The target is a siderophore-interacting protein from Herbiconiux.

Target sequence: MTAEPESLRELRLALTLGDRIAVETVLDDAVVLVADRGRDSSPVRGRAAVGRALLAELGGLPGRVVLGAHDVNGETGIVARADGRVVAVLLAELRNDGVAAVWLVTSPAKLSRWW

Starting binder, a nanobody (both chains are numbered sequentially): EVQLVESGGGQVETGGSLRLSCQASGSTSSILMMAWFRQRPGKEREFVATIGARGSWTTYGSSVKGRFTISRDNAKSTVYLQMNSLKPEDTAVYYCYAALRYDDSWGQGTQVTVSS

Modelled complex:
């Protein structure tokens, strides 16, 4: 099993703590987020906007959310669980020692596909 | 700089299939992610499908689950969207998207029209 990359670990810890400054620090300055939100899903760009969106989406999930690292098709991702149930999956492209792109999936139908 | 050229759009009847292609050229090794979006008449642009830089994983919008498949051919720098079981609500302009570090690249869009 490939070890969890350092910048992904830092993102997971920052999101777990809800630490907006720490989230922005691990994100590349030109980071892009794509999320399946069932509404305006246009890509979001920039540390502040992406950090805010990630914290908002995870904060809106039902229950007490715990983030863990998991293998996803040969790459390490972040899985959010509430009461043992997966409620979100986050995948990232890492470049230049930072998080350059993020995908966030919160649709329950899609989450069953990942397990 | 990356240029994206879409093809494969057109008109089909409900239940039909189409395959969209998006060929990337230029600095394609700089691409962080590629995706398909669509804009239905009178609606905001919405996410359709994303494929990772290495092609090993994919995600889909809830409205296209199980009907659309995204794939890529790294040798041709091309991303495909196979659209099956098409419905009138899939009528839209479909846009290819590629994110680079400091820039976004969008294709010109290709029209898909699904008639009743």
């Amino acid at each position: 099993m490939t070890a969890e990359p350092e910048s992904l670990r830092e993102l997971r810890l920052a999101l777990t703590l809800g630490d907006r400054i720490a989230v922005e620090t691990v994100l590349d300055d030109a980071v892009v987020l794509v999320a399946d939100r069932g509404r305006d899903s246009s890509p979001v760009r920039g540390r502040a906007a992406v950090g805010r969106a990630l914290l908002a989406e995870l904060g809106g999930l039902p229950g007490r959310v715990v983030l863990g690292a998991h293998d996803v098709n040969g790459e390490t991702g972040i899985v959010a669980r509430a009461d043992g149930r997966v409620v979100a999956v986050l995948l990232a492209e890492l470049r230049n020692d930072g998080v350059a792109a993020v995908w966030l999936v919160t649709s329950p139908a899609k989450l069953s596909r990942w397990w | 700089e990356v240029q994206l050229v879409e093809s494969g759009g057109g008109q089909v009847e409900t239940g039909g299939s189409l395959r969209l292609s998006c060929q990337a050229s230029g600095s394609t090794s700089s691409i962080l992610m590629m995706a398909w979006f669509r804009q239905r008449p009178g609606k905001e642009r919405e996410f359709v499908a994303t494929i990772g830089a290495r092609g090993s994983w994919t995600t889909y919008g809830s409205s296209v689950k199980g009907r659309f498949t995204i794939s890529r051919d790294n040798a041709k720098s091309t991303v495909y969207l196979q659209m099956n079981s098409l419905k009138p609500e899939d009528t839209a302009v479909y846009y290819c998207y590629a994110a680079l570090r400091y820039d976004d690249s969008w294709g010109q869009g290709t029209q898909v029209t699904v008639s009743s």

All structures and binding outcomes here are computed predictions, and none comes from an assay.

## Trial 1

With Arg54Met/Arg101Met, predicted binding deteriorates relative to the parent sequence, the best design so far. In the parent, Arg54 in CDR2 forms a salt bridge with target Glu75, and Arg101 in CDR3 with target Asp28 and Asp29. Methionine cannot pair with these acids, a plausible cause, though the variant has no reliable pose to inspect. As after any losing trial, the parent stays unchanged.

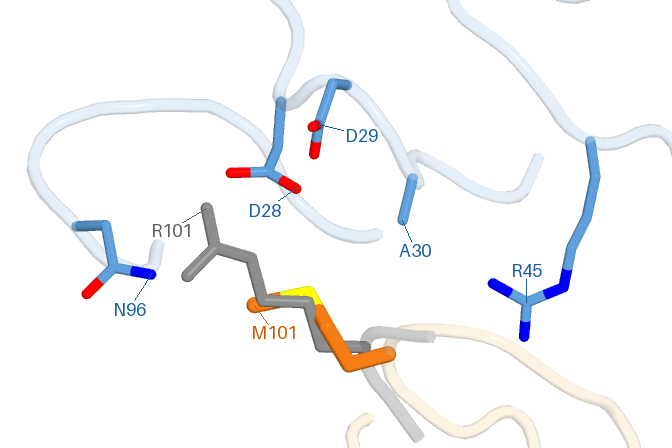
Arg101Met near target Asp28, Asp29 and Arg45, with the old side chain gray, the new one orange and target residues blue. The close-ups each come from a single predicted structure, whose polar contacts are dashed; only those that persist from model to model count as bonds in the text.

## Trial 2

In the Trp57Thr/Ala99Asp variant, the modelled interaction weakens. Trp57 in CDR2 rests against target Leu91 and Trp103, while Ala99 in CDR3 only grazes target Val32 and Arg45. No dependable pose emerges, but losing the large ring or placing a charge beside valine could each be costly.

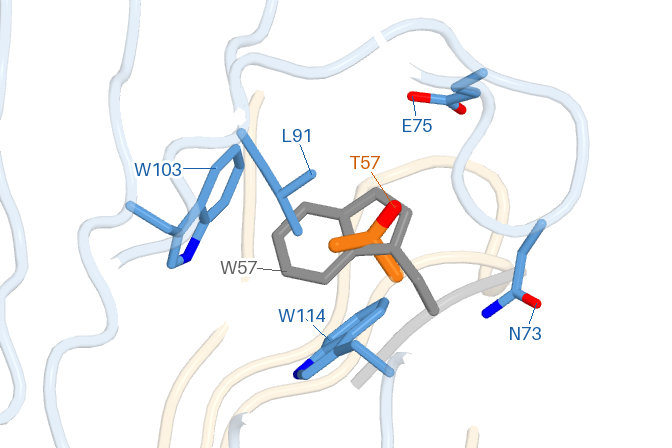
Trp57Thr near target Leu91 and Trp103, with the variant laid onto the earlier design's pose.

## Trial 3

In this model, Tyr97Ser/Asp104Glu appears to leave the binder worse at binding. In CDR3, Tyr97 lies against target Pro43 and Asp104 forms a salt bridge with target Arg45. The variant's placement is uncertain. Serine gives up a ring suited to stacking on proline, and glutamate keeps the charge but changes its reach.

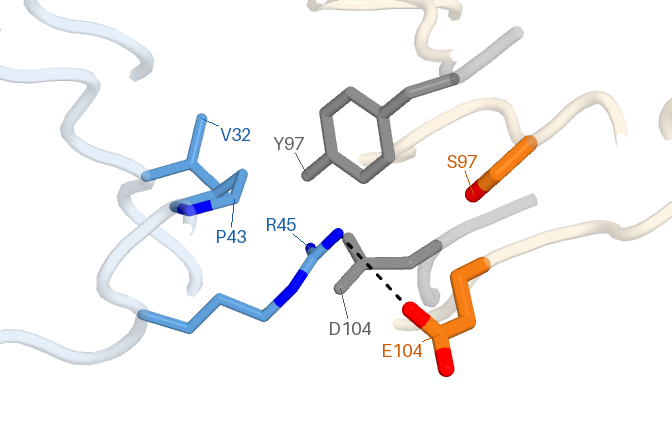
Tyr97Ser/Asp104Glu beside target Val32, Pro43 and Arg45.

## Trial 4

Carrying Met33Asp/Thr50Val, the binder is predicted to be weaker than the parent. Met33 in CDR1 contacts target Val34, Ala101 and Trp103, and Thr50 in CDR2 meets the same tryptophan. The model finds no convincing pose. Aspartate probably suits these nonpolar strand residues poorly, although the loss of threonine's hydroxyl may also matter.

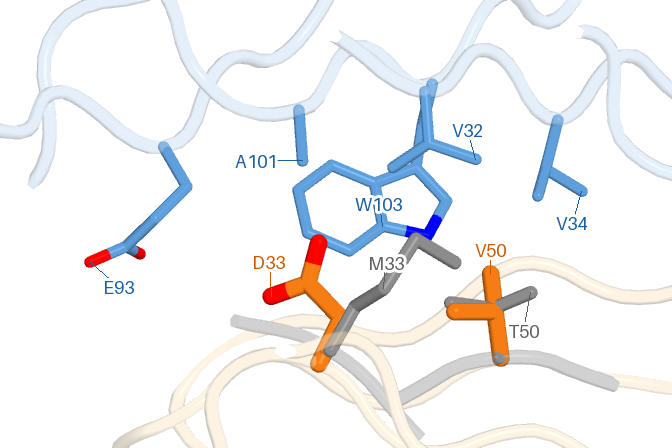
Met33Asp/Thr50Val near target Val34, Ala101 and Trp103, with the variant laid onto the earlier design's pose.

## Trial 5

Owing to Ala53Lys/Asp103Glu, the predicted complex strengthens, and the variant becomes the parent sequence. Ala53 in CDR2 hardly reaches target Glu93, whereas lysine lies against it and forms a salt bridge. Binder residue 103, in CDR3, keeps its backbone hydrogen bond to target Arg45. Elsewhere, binder Thr50 gains a hydrogen bond to target Trp103, while binder Ile31 and Leu32 lose contacts with target Arg95. The new charge pair is the likeliest benefit, but it is not tested alone.

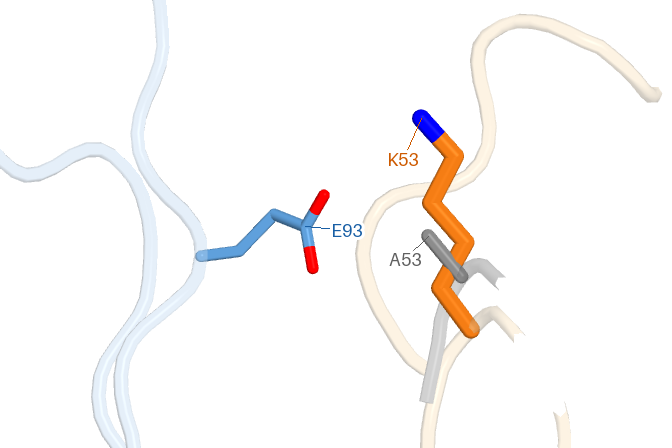
Ala53Lys beside target Glu93.

## Trial 6

The Ile51Pro/Glu103Asp variant is predicted to bind more avidly than the parent, and it is carried forward. Ile51 in CDR2 only brushes target Trp103, and proline makes no lasting contact. The restored Asp103 keeps the backbone bond to target Arg45.

The gains are indirect: binder Lys53 now also lies against target Glu75 and Trp103, and binder Leu32 returns to target Arg95. Framework Glu44 no longer sits near the like charge of target Asp40, though framework Tyr60 loses contact with target Arg113. Proline may settle CDR2 into a better shape, but the reversion could contribute too.

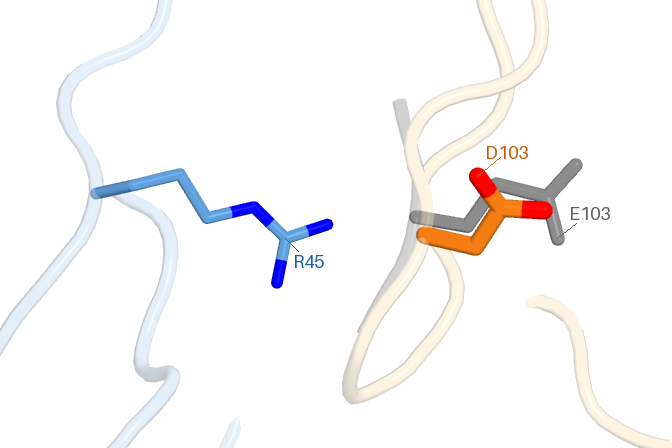
Glu103Asp beside target Arg45.

## Trial 7

With Ser30Phe/Gly52Leu, predicted binding deteriorates. Position 30 in CDR1 has no stable target contact with either residue. In CDR2, leucine reaches target Leu91 and Trp103, where glycine only skims the tryptophan. However, binder Lys53 loses its contact with that ring, and binder Thr59 its hydrogen bond to target Asp36. The added packing may come at the expense of neighbouring contacts.

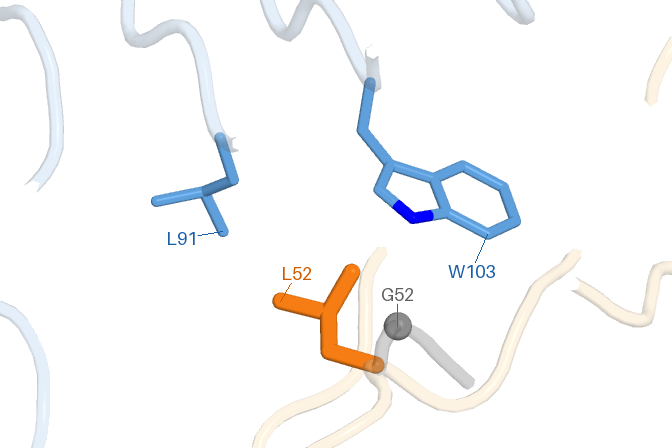
Gly52Leu beside target Leu91 and Trp103.

## Trial 8

In the Ala99Gln/Leu100Gln variant, the modelled interaction weakens greatly. In the parent's CDR3, Ala99 now sits against target Val32, and the Leu100 backbone bonds to target Arg45. With no trustworthy pose, the cause is open, but a longer polar side chain at 99 may fit poorly against valine.

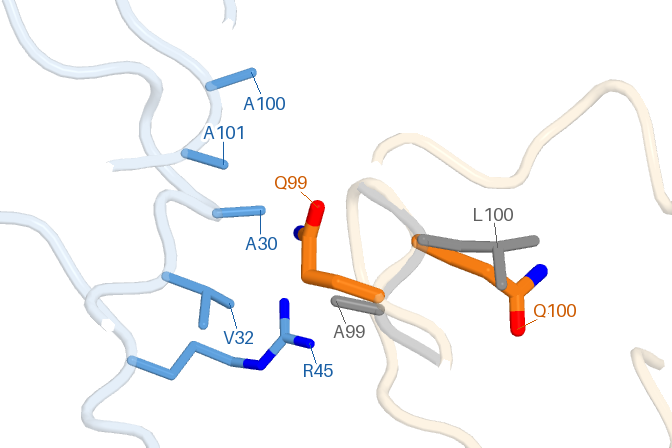
Ala99Gln/Leu100Gln near target Ala30, Val32 and Arg45.

## Trial 9

In this model, Gly52Met/Lys53Ala appears to leave the binder far worse at binding. Methionine, like leucine earlier, adds contact with target Leu91 and Trp103. Alanine gives up the salt bridge with target Glu93 and the packing against target Glu75 and Trp103. Binder Glu44 also approaches target Asp40 again. The result fits an important role for Lys53, though replacing the glycine may share the blame.

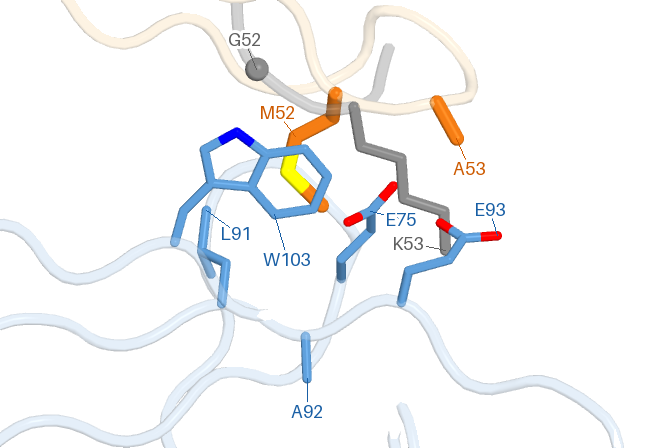
Gly52Met/Lys53Ala near target Glu75, Leu91, Glu93 and Trp103.

## Trial 10

Carrying Tyr97Leu/Asp104Ser, the binder is predicted to be much weaker than the parent, and it cannot be placed reliably. Leucine lacks the flat ring that meets target Pro43, and serine cannot form the salt bridge with target Arg45. Either loss could unsettle CDR3 on this target loop.

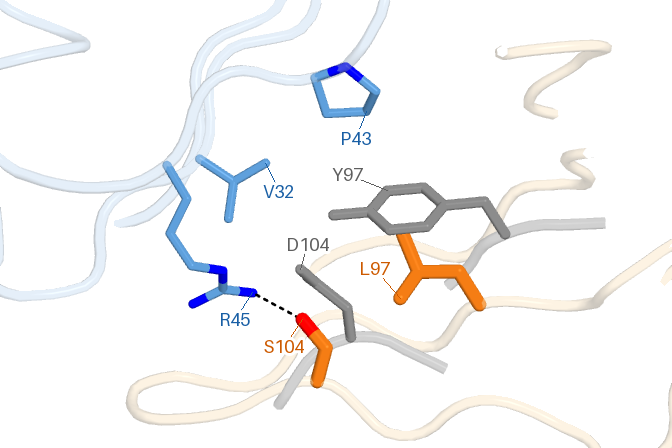
Tyr97Leu/Asp104Ser beside target Val32, Pro43 and Arg45.

## Trial 11

Owing to Leu32Ala/Arg101Met, the predicted complex weakens sharply. Alanine shortens the CDR1 side chain that lies against target Arg95 and Ala100, and methionine again removes the charge facing target Asp28 and Asp29. The pose is unresolved, so neither explanation can be checked.

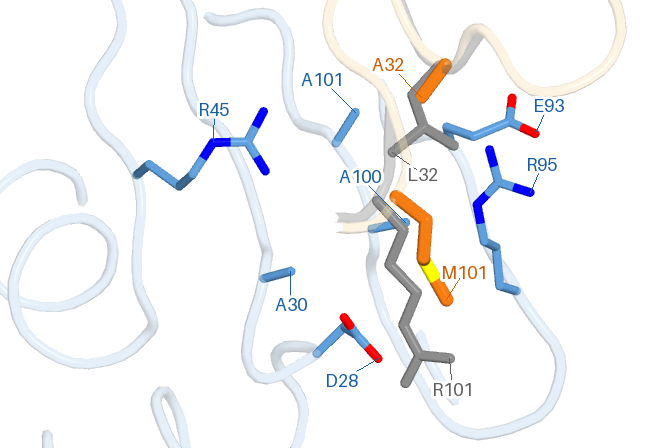
Leu32Ala/Arg101Met near target Asp28, Arg45, Arg95 and Ala100.

## Trial 12

The Tyr97Phe/Arg101Phe variant is expected to bind far less avidly than the parent. Phe97 preserves the contact with target Pro43. Phe101 keeps the backbone bond to target Arg45 and touches target Asp28, but the salt bridges disappear. Hydrogen bonds from binder Tyr102 to target Asp29 and binder Thr59 to target Asp36 also go. Position 101 is the likelier culprit, since a nonpolar ring is a poor partner for an acidic loop.

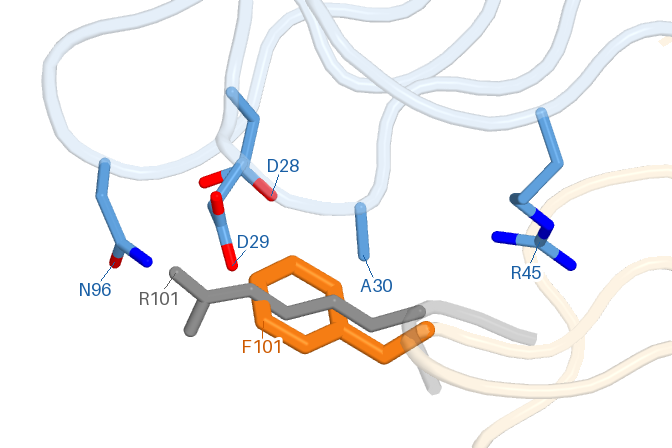
Arg101Phe near target Asp28, Asp29 and Arg45.

## Trial 13

With Thr59Tyr/Arg101Lys, predicted binding deteriorates steeply. In CDR2, tyrosine keeps contact with target Val105 and adds target Leu91 and Leu111, but loses the hydrogen bond to target Asp36. Lys101 retains the backbone bond to target Arg45, yet pairs with target Asp97 instead of Asp28 and Asp29. Binder Lys53 also slips off target Trp103. Extra packing and a conserved charge apparently do not make up for the original polar contacts.

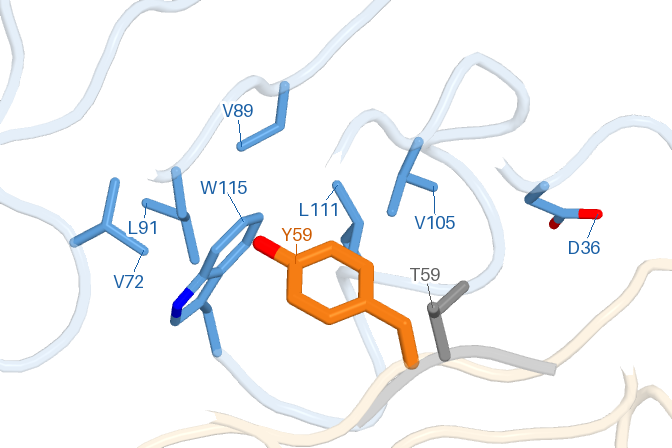
Thr59Tyr near target Asp36, Leu91, Val105 and Leu111.

## Trial 14

In the Gly52Ser/Tyr97Ile variant, the modelled interaction weakens greatly, and no credible pose remains. Serine adds a side chain near target Trp103, while isoleucine removes the ring against target Pro43. Every replacement of Gly52 has come in a losing pair, which hints that CDR2 needs glycine's small size or flexibility.

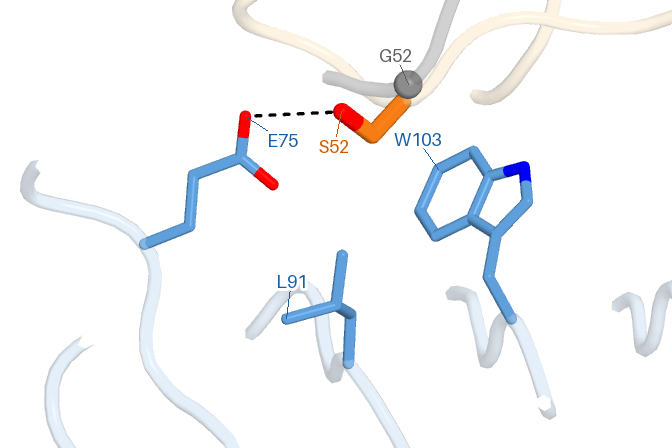
Gly52Ser near target Glu75, Leu91 and Trp103.

## Trial 15

In this model, Ser30Tyr/Thr50Asp appears to leave the binder much worse at binding. Tyr30 makes only glancing contact with target Arg95. Asp50 keeps both the packing and the hydrogen bond with target Trp103, so local contacts do not explain the drop. Elsewhere, binder Glu44 presses against target Asp40, binder Lys53 loses packing on target Glu93, and binder Thr59 loses its bond to target Asp36. Partly burying a charge at 50 may also be costly.

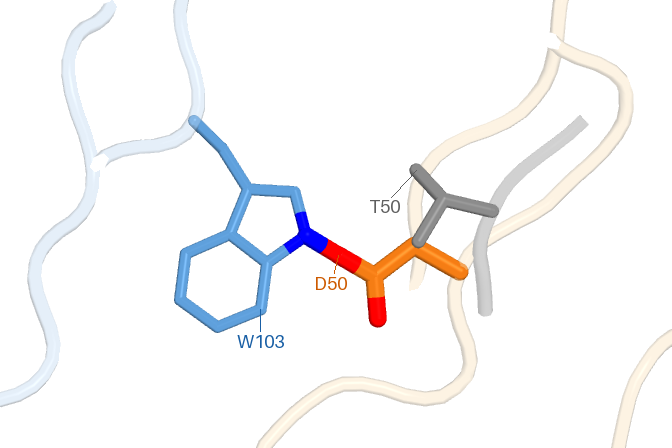
Thr50Asp beside target Trp103.

## Trial 16

Carrying Thr59Asn/Leu100Val, the binder is predicted to be stronger than the parent, and both replacements are kept. Like threonine, Asn59 hydrogen-bonds to target Asp36 and touches target Val105, though it no longer packs against the aspartate. Val100 preserves the backbone bond to target Arg45. Framework Phe47 gains a backbone hydrogen bond to target Ser41, while binder Glu44 returns near target Asp40. These modest shifts do not clearly explain the gain or assign it to either replacement.

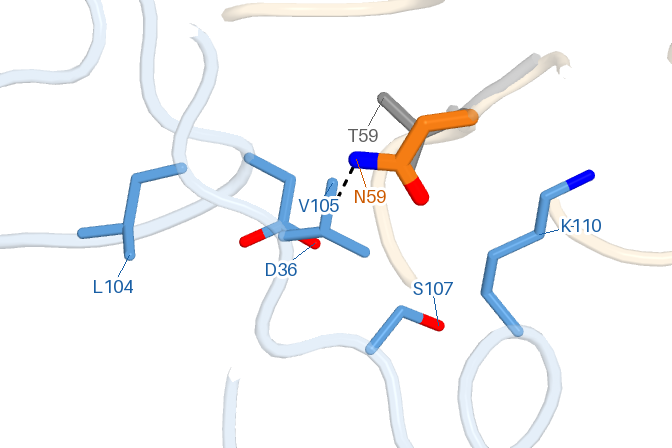
Thr59Asn near target Asp36, Val105 and Lys110.

## What the predictions favor

The best design carries Ile51Pro/Ala53Lys/Thr59Asn/Leu100Val. It is predicted to bind far better than the starting binder, with a moderately confident interface.

Final sequence: EVQLVESGGGQVETGGSLRLSCQASGSTSSILMMAWFRQRPGKEREFVATPGKRGSWTNYGSSVKGRFTISRDNAKSTVYLQMNSLKPEDTAVYYCYAAVRYDDSWGQGTQVTVSS

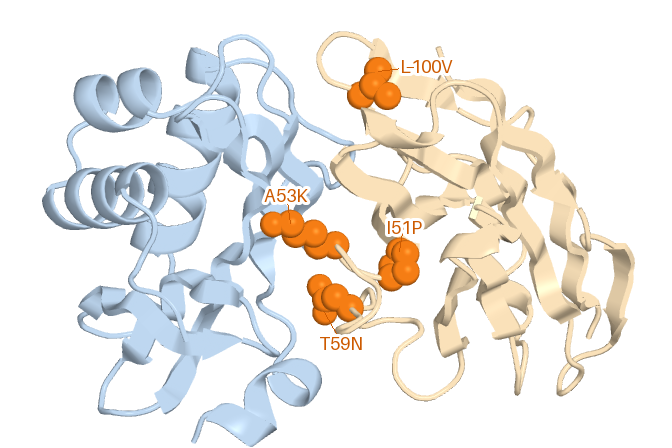
The whole final complex, with the target pale blue, the binder pale orange and side chains that differ from the start as orange spheres.

Because replacements come in pairs, preferences at single positions are inferences. On the target's strands, the predictions favor nonpolar cover: binder Met33 against target Val32, Val34 and Trp103, binder Trp57 against target Leu91 and Trp103, binder Leu32 against target Arg95 and Ala100, and a small Ala99 against target Val32. Within CDR2, they favor neutral Thr50 bonded to target Trp103, followed by Pro51 and Gly52.

Around this patch, they favor matched charges: binder Lys53 for target Glu93, binder Arg54 for target Glu75, and arginine specifically at binder 101 for target Asp28 and Asp29. Target Arg45 takes binder Asp104 and hydrogen bonds from the CDR3 backbone. Target Pro43 suits an aromatic ring at binder 97, best supported as tyrosine, and target Asp36 suits a compact hydrogen-bonding residue at binder 59.

The predictions argue against acids at binder 33, 50 or 99, removing the CDR2 and CDR3 charges, and adding bulk at 52 or 59 that trades away existing contacts. Binder Glu44 remains near target Asp40, a possible repulsion that no replacement tests directly.